The target is an HxlR family transcriptional regulator from Ferroplasma: MTYLELKEIGSGKEFLDKYSDIMRMWTVPIMLAIERHGEAGFNQIKKDVKGINSTTLSTTLGMLEKYGLLERVIIPAKPVRVKYSLTDKGKELYKISLNLATLIDDL

The starting design is an 87-residue minibinder with three helices: SKKEEILKDFFLRAGVLSNLVVNYVPEGKEEKAINKFFDQMEGRILKAKENSEISEEEFKELLEFLEEQKKEMIKNVKEILRERREQ

Predicted complex (target, then binder):
């Protein structure tokens, strides 16, 4: 990567702005809840992630799907159920999240 | 390249760390958490230089980049937390 490419990454503020859609307050807890179950429905995630409201959960799930970090799984049941699971990219982010949580536990 | 690997890893980890700091790190310990993260990233750059995986020019560029990003992350985390307290 060249100096020009490094410059285009910008300051920490631009970094936070660029990835703010991905790294919201609830992103890590939502990924942990999904991976805990392998795949999880909206209500299960809301139950596991204490304090999240439905609008925030819906918005965050949509954004994570947009960026390819999770996918919707259609369960053919009565009624039809939608569940979420982490993609390979989402599992990579989940693993990084666990590693960094360990780093800050020692504060 | 190794430089590109370091930068990709930095972006993913910095995003996660910023989220953890603003939401889960105790008040007053945010800068310490950020410093630990950047020390870890600096260690990765030093190891790459010691292993001749990056050039002297790349080493200097990456260290300058990390220092700038550390200052900006501390500033931005403090701003986010101040705004939450005012709401």
């Amino acid at each position: 990567m060249t100096y020009l490419e490094l410059k285009e990454i910008g300051s920490g503020k631009e970094f936070l702005d660029k990835y703010s859609d991905i790294m919201r307050m609830w992103t890590v807890p939502i990924m942990l809840a999904i991976e805990r179950h392998g795949e999880a429905g909206f209500n299960q995630i809301k139950k596991d992630v204490k304090g999240i409201n439905s609008t925030t959960l819906s918005t965050t799930l949509g954004m994570l799907e947009k960026y390819g970090l999770l996918e919707r799984v259609i369960i053919p049941a009565k009624p039809v159920r939608v569940k979420y699971s982490l993609t390979d990219k989402g599992k990579e982010l989940y693993k990084i999240s666990l590693n960094l949580a360990t780093l800050i536990d020692d504060l | 390249s190794k430089k590109e690997e370091i930068l990709k890893d930095f972006f993913l980890r910095a995003g996660v760390l910023s989220n953890l700091v603003v939401n889960y790190v105790p008040e007053g310990k945010e800068e310490k958490a950020i410093n630990k993260f950047f020390d870890q990233m600096e260690g990765r750059i030093l190891k790459a230089k010691e292993n001749s995986e990056i050039s002297e020019e790349e080493f200097k560029e990456l260290l300058e980049f990390l220092e700038e990003q550390k200052k900006e992350m501390i500033k931005n985390v403090k701003e986010i937390l101040r705004e939450r307290r005012e709401q």

The site is mostly helical and hydrophobic. Binder helix 1 lies against target Phe15, Tyr19, Ile96 and Leu100 and hydrogen-bonds to the backbone of a target loop at Arg24 and Met25. Binder helix 2 covers target Leu103, Ile104 and Leu107. All structures and binding outcomes here come from computation, not experiment.

## Variant 1: R84K

Binder Arg84, in helix 3, only grazes target Met25. What happens when lysine takes its place?

The variant ranks about level with the starting design, which remains the parent sequence, the one the next replacements are made in. Lys84 finds no lasting contact, so exchanging these positive side chains seems to matter little.

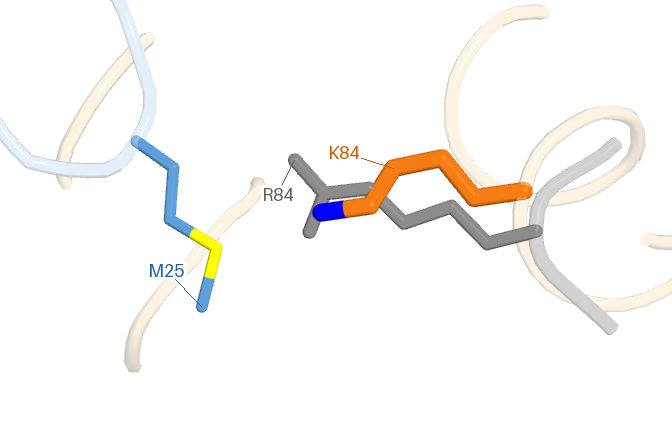
R84K beside target Met25, with the old side chain gray, the new one orange and the target residue blue. Here and below, any dashes link polar atoms that lie close in one sampled model; some don't hold up in repeat predictions, and the text doesn't count them.

## Variant 2: L17V and L20R

In binder helix 1, Leu17 brushes target Leu100 and Ile104, while Leu20 rests against both and Ala101. How do valine and arginine fare in their places?

The pair scores far below the parent sequence, and no reliable complex emerges. Burying arginine's charge among hydrophobic residues is a likely cause, though L17V may contribute.

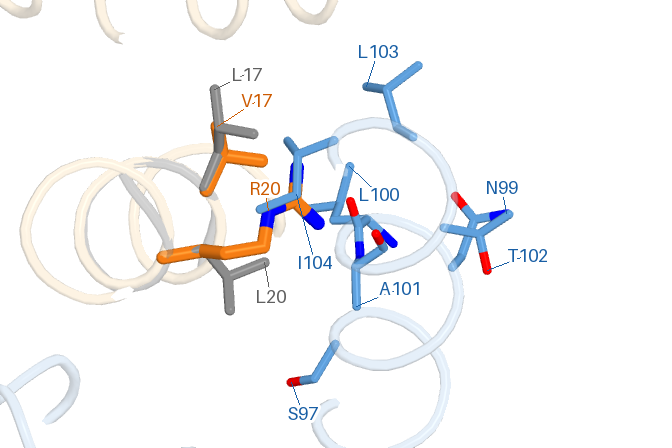
L20R and L17V, laid onto the parent's pose, near target Leu100, Ala101 and Ile104.

## Variant 3: K3T and Q69F

Binder Lys3 lightly touches target Met1 and Tyr3, and binder Gln69 skims target Gly10 and Gly12. What do threonine and phenylalanine change?

Predicted binding hardly moves, and neither is kept. Thr3 has no stable contact and Phe69 only grazes target Tyr3 and Leu16, probably burying too little of its ring to count.

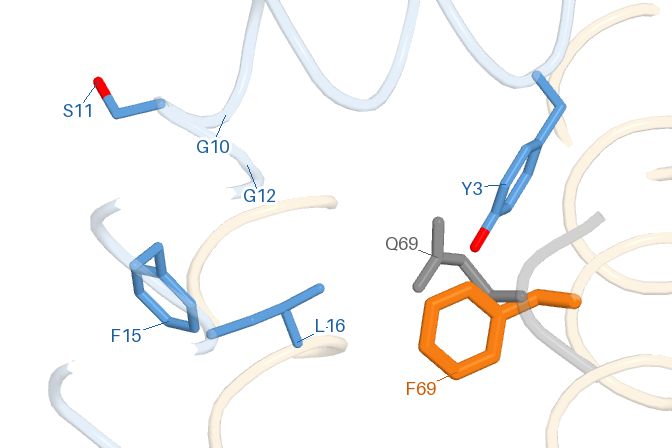
Q69F with target Tyr3, Gly10, Gly12 and Leu16.

## Variant 4: L7I and R84M

Binder Leu7, in helix 1, meets target Met1 and Ile9, while binder Arg84 sits at the fringe of target Met25. What follows from isoleucine and methionine here?

The modelled interface improves, and this becomes the parent sequence. Ile7 contacts target Met1 and Leu6, and Met84 settles against target Met25, plausibly a better hydrophobic match. The binder also shifts, adding hydrogen bonds from its Gly15 backbone to target Tyr19 and from its Asn19 to the target's Thr27 backbone. Neither replacement can claim the gain alone.

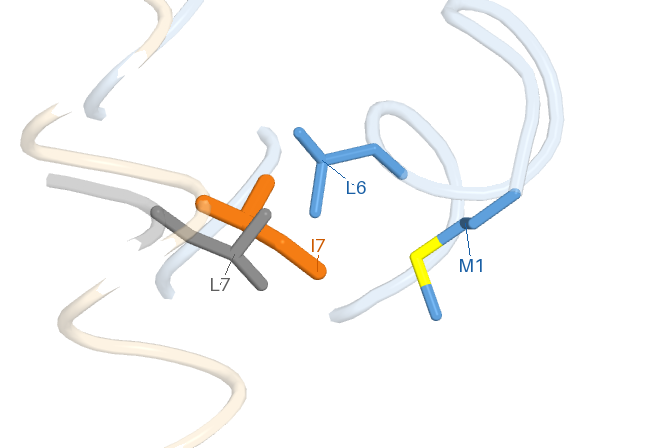
L7I near target Met1 and Leu6, with the old binder laid onto the new pose.

## Variant 5: Y24W and A33W

Binder Tyr24, ending helix 1, leans on target Pro29 and Leu32, and Ala33 of binder helix 2 just reaches target Ile104 and Leu107. What if both become tryptophan?

The variant ranks far lower, with no dependable binding arrangement. Crowding may be responsible, since alanine to tryptophan is a very large jump in size.

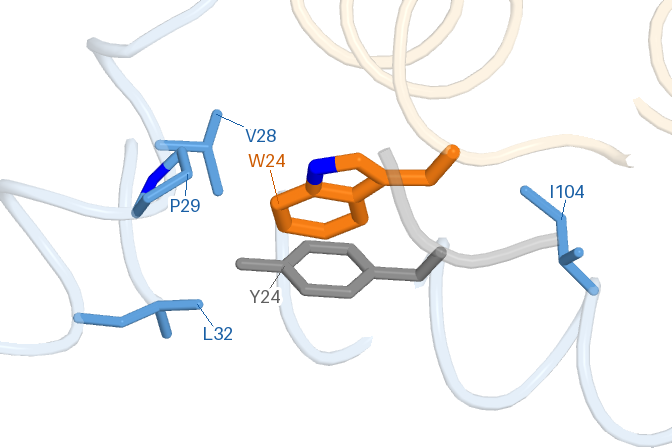
Y24W with target Val28, Pro29, Leu32 and Ile104.

## Variant 6: Y24I

How does isoleucine compare with the ring of binder Tyr24, which lies against target Pro29 and Leu32?

This replacement is expected to hurt binding. Ile24 holds no steady contact with the target, suggesting that hydrophobicity is insufficient here without the reach of a large ring.

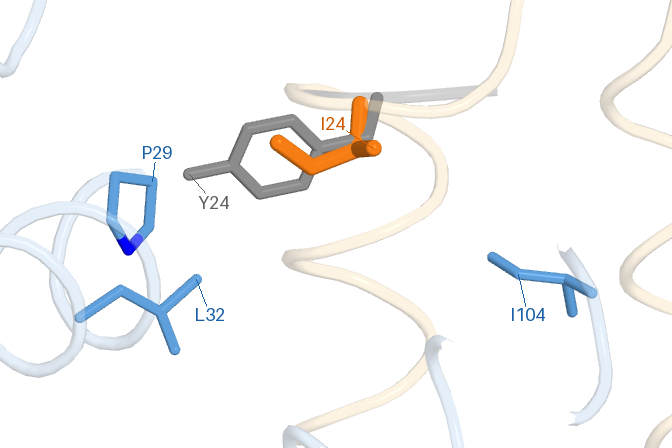
Y24I with target Pro29, Leu32 and Ile104.

## Variant 7: N19L and L20A

Binder Asn19 hydrogen-bonds to the target backbone at Arg24, Thr27 and Val28, and its neighbour Leu20 contacts target Val28, Leu100 and Ala101. What comes of leucine at 19 and alanine at 20?

Together they are predicted to diminish binding sharply, and the binder cannot be placed with confidence. Leucine's side chain cannot form hydrogen bonds, and alanine probably leaves a cavity, so either could be responsible.

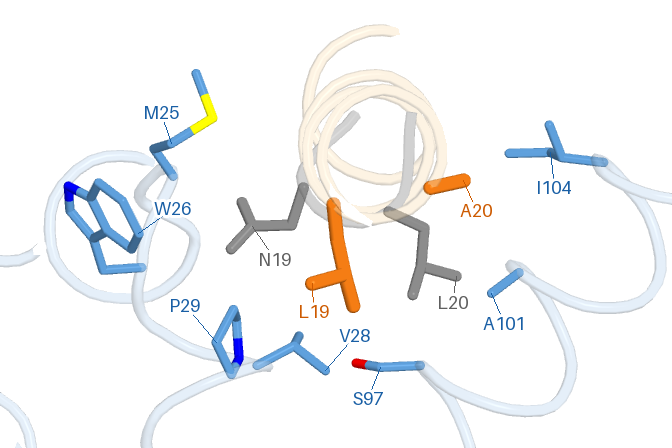
N19L and L20A among target Met25, Val28, Ser97 and Ala101.

## Variant 8: L20F and M84Q

Binder Leu20 nestles among target Val28, Leu100 and Ala101, while binder Met84 touches target Met25. Where do phenylalanine and glutamine leave the design?

It scores below the parent sequence. Phe20 additionally reaches target Ser97 and Ile104, but the binder shifts and Gln84 loses hold of target Met25. The ring may displace helix 1, or the lost methionine contact may be the cost.

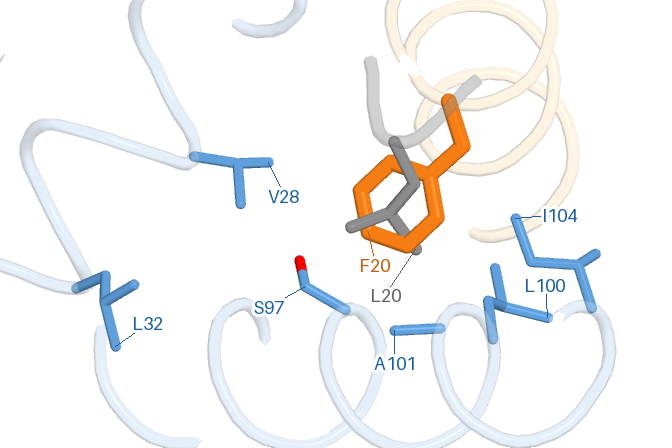
L20F among target Val28, Ser97, Leu100, Ala101 and Ile104.

## Variant 9: N23W and Y24H

Binder Asn23 hydrogen-bonds to the target's Met25 backbone and touches its Pro29, while binder Tyr24 covers target Pro29 and Leu32. What is the effect of tryptophan at 23 and histidine at 24?

The modelled interface deteriorates. Trp23 lies against target Met25 without the hydrogen bond, His24 has no lasting contact, and binder Asn19 loses its bond to target Thr27. Tryptophan may be too bulky beside the loop, and histidine too small to replace tyrosine.

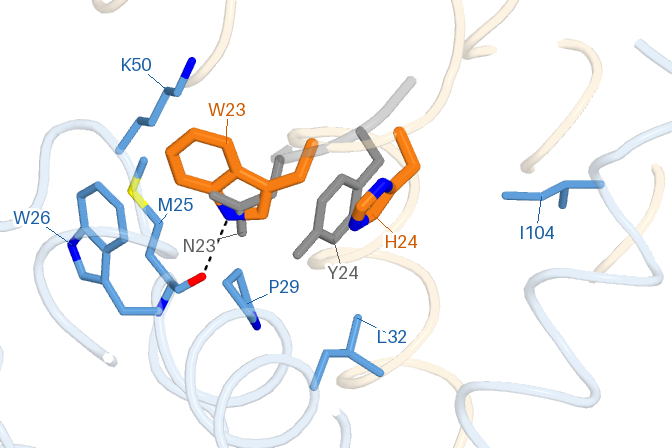
N23W and Y24H with target Met25, Trp26, Pro29 and Leu32.

## Variant 10: F37N

Phe37, in binder helix 2, contacts target Leu100 and Leu103. How does asparagine do there?

This single replacement ranks far lower and yields no trustworthy pose. A small polar amide presumably cannot cover those leucines as the hydrophobic ring does.

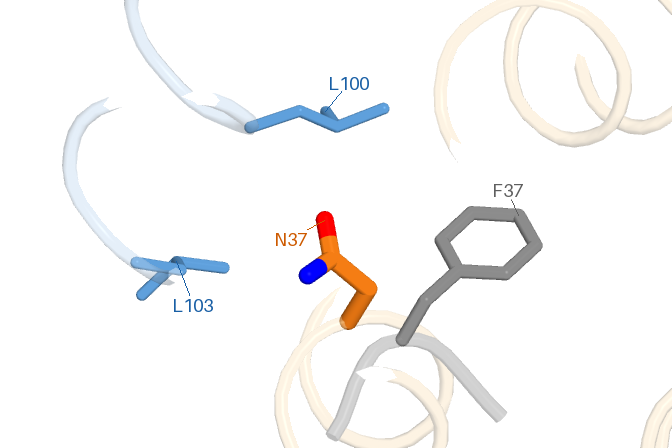
F37N beside target Leu100 and Leu103.

## Variant 11: K8F and R13V

Along binder helix 1, Lys8 touches target Phe15 and Arg13 touches target Leu100. What happens when they become phenylalanine and valine?

Predicted binding falls steeply, leaving no reliable complex to inspect. Lysine and arginine may suit these spots because their long stems can touch hydrophobic residues while their charged tips stay in water.

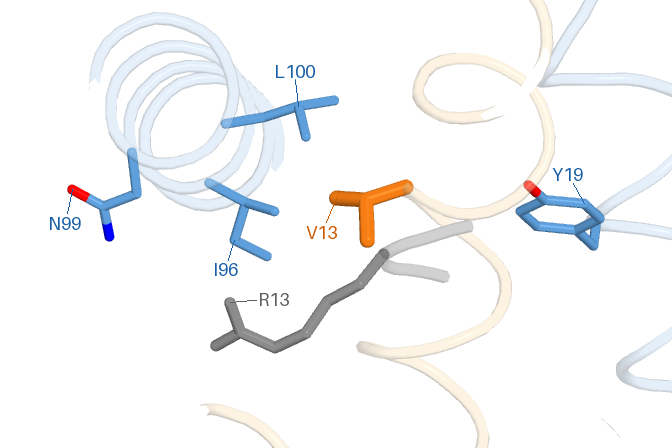
R13V with target Tyr19, Ile96, Asn99 and Leu100.

## Variant 12: L12I and N19Q

Binder Leu12 contacts target Leu93 and Ile96, and binder Asn19 bonds to the backbone of target Arg24, Thr27 and Val28. What do isoleucine and glutamine bring?

They are predicted to boost binding greatly, and both enter the parent sequence. Ile12 now contacts target Phe15, while Gln19 keeps the same backbone partners. The longer amide might reach them with better geometry, or isoleucine might fit more snugly, but the contacts do not explain so large a gain.

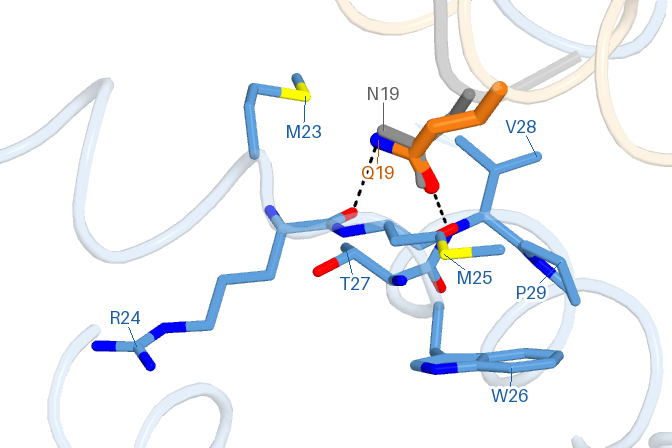
N19Q with target Arg24, Met25, Thr27 and Val28.

## Variant 13: K8L

Binder Lys8 rests against target Phe15. What does leucine do in that position?

The variant scores below the parent sequence. Leu8 touches target Leu16 instead, binder Phe11 loses its packing against target Phe15 and Tyr19, and binder Val16 parts from target Met23. The replacement appears to unsettle neighbouring contacts along helix 1.

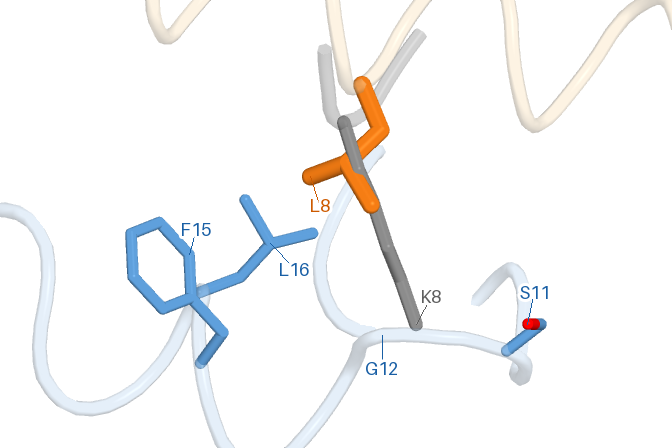
K8L with target Ser11, Gly12, Phe15 and Leu16.

## Variant 14: P26A and F37D

Pro26, in a binder loop, brushes target Leu107, and binder Phe37 covers target Leu100 and Leu103. How does the design respond to alanine and aspartate?

The pair is expected to hurt binding badly, and no convincing pose is found. Given the result for F37N, a charge facing those leucines is the likelier cause.

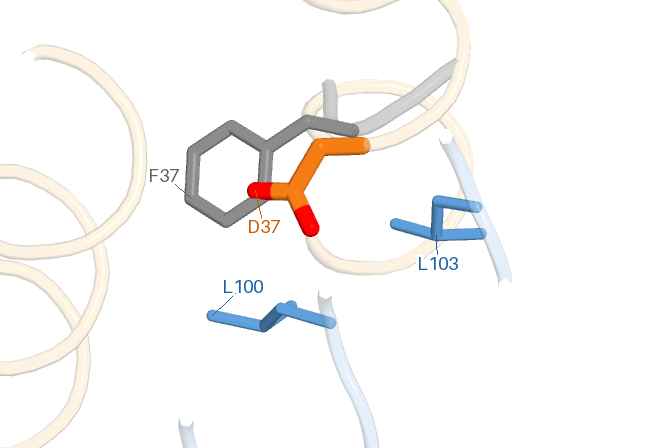
F37D, laid onto the parent's pose, beside target Leu100 and Leu103.

## Variant 15: N23H

In the current parent sequence, binder Asn23 only skims target Met25, Trp26 and Pro29. What changes with histidine?

The variant ranks higher and becomes the parent sequence. His23 lies against those same residues and hydrogen-bonds to the target's Met25 backbone. Its compact ring seems to combine packing with a polar bond that Trp23 did not make.

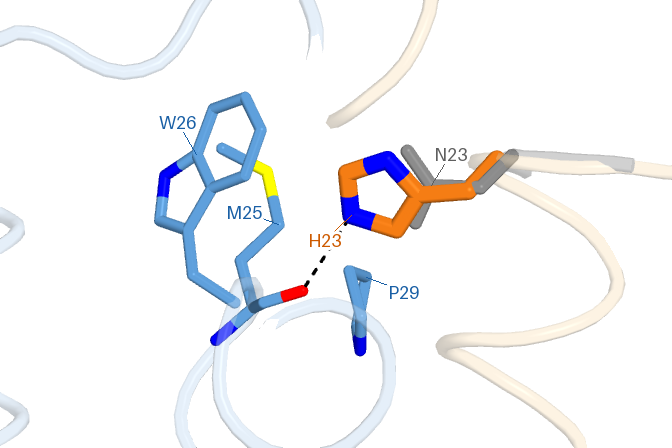
N23H with target Met25, Trp26 and Pro29.

## Variant 16: K8I and L20W

Binder Lys8 meets target Phe15, and binder Leu20 sits among target Val28, Leu100 and Ala101. What results from isoleucine and tryptophan?

The modelled interface deteriorates severely. Ile8 retains target Phe15, and Trp20 reaches target Leu32 and Ile104 and bonds to the target's Ser97 backbone, but gives up target Leu100. Helix 1 also loses contacts with target Met1 and Tyr3. As with L20F, excess bulk may be to blame, though K8I could share the cost.

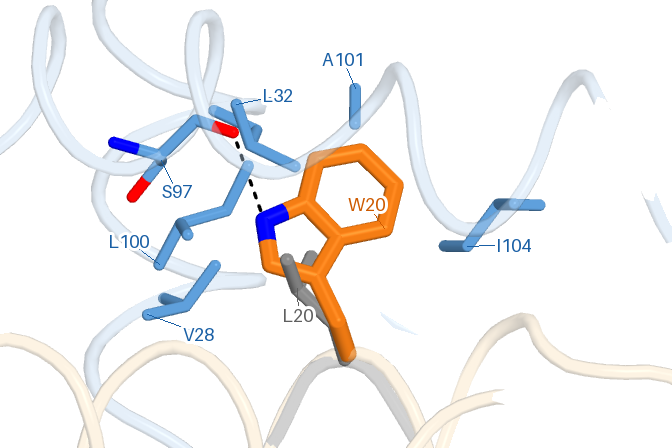
L20W among target Val28, Leu32, Ser97, Leu100 and Ile104.

## Variant 17: K3F and Y24W

Binder Lys3 now contacts target Met1, while binder Tyr24 lies on target Pro29 and Leu32. How do phenylalanine and tryptophan compare?

They score about even with the parent sequence, which stays unchanged. Phe3 touches target Met1 and Thr2, and Trp24 preserves tyrosine's contacts. This points to A33W as the trouble in variant 5, although the parent sequence has changed since then.

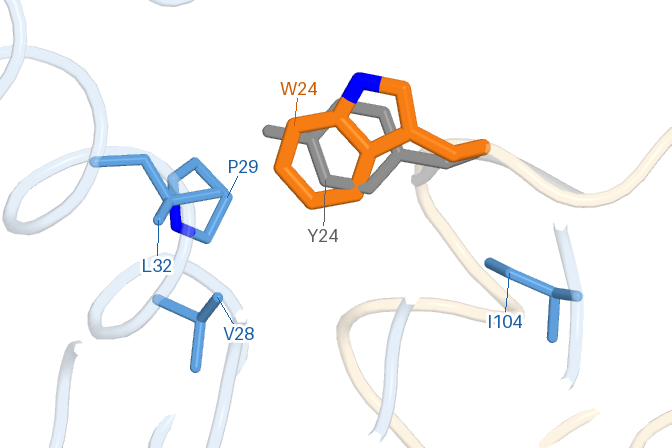
Y24W beside target Val28, Pro29, Leu32 and Ile104.

## Variant 18: F37E and F65H

Binder Phe37 touches target Leu100, and Phe65, in binder helix 3, touches target Thr2. What if they become glutamate and histidine?

The variant ranks far lower. Glu37 reaches target Leu100 and Leu103, while His65 has no stable contact. Charge against leucines is probably costly despite the contact, in line with the other polar replacements at 37, though F65H may add to the loss.

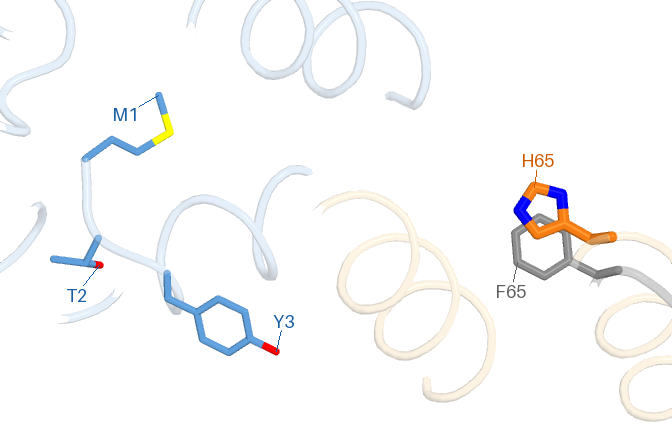
F65H near target Met1, Thr2 and Tyr3.

## Variant 19: V16I and I80L

Binder Val16 sits among target Met23, Val28, Ser97 and Leu100, and Ile80, in binder helix 3, meets target Met25. What difference do isoleucine and leucine make?

Predicted binding is essentially unchanged, so neither is carried forward. Ile16 adds target Leu93 and Ile96, while Leu80 loosens against target Met25, and the effects may cancel.

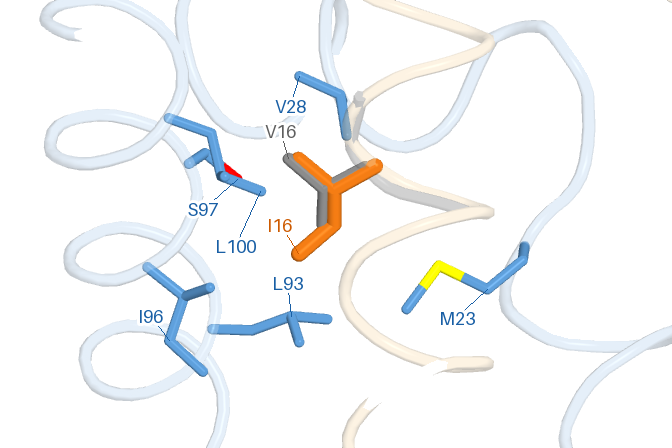
V16I among target Met23, Val28, Leu93, Ile96 and Leu100.

## The final design

The best design is variant 15, which carries L7I, L12I, N19Q, N23H and R84M and ranks far higher than the start, with a confidently predicted interface: SKKEEIIKDFFIRAGVLSQLVVHYVPEGKEEKAINKFFDQMEGRILKAKENSEISEEEFKELLEFLEEQKKEMIKNVKEILREMREQ

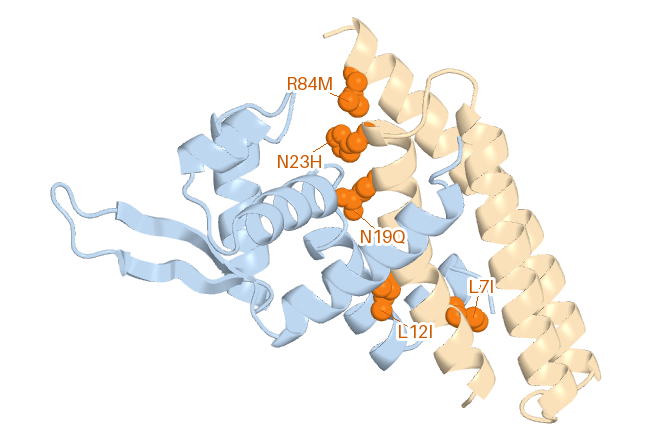
The whole final complex, with the target pale blue, the binder pale orange and side chains that differ from the start as orange spheres.

The predictions favor a hydrophobic binder face with side chains of fitting size. Binder Phe11 covers target Phe15 and Tyr19, while binder Val16, Leu20 and Phe37 surround target Leu100. Binder position 24 does best with a large aromatic ring against target Pro29 and Leu32. Binder Ile7, Ile12 and Met84 belong to favorable pairs, though none is tested alone.

Around target Arg24 to Val28, the predictions favor side chains that both pack and hydrogen-bond to the backbone, as binder Gln19 and His23 do.

They disfavor polar or charged residues at binder position 37, smaller side chains at 24 and leucine in place of Lys8. Paired replacements also suggest avoiding charge, extra bulk or a cavity at 20, a nonpolar residue at 19, valine at 13 and tryptophan at 23 or 33.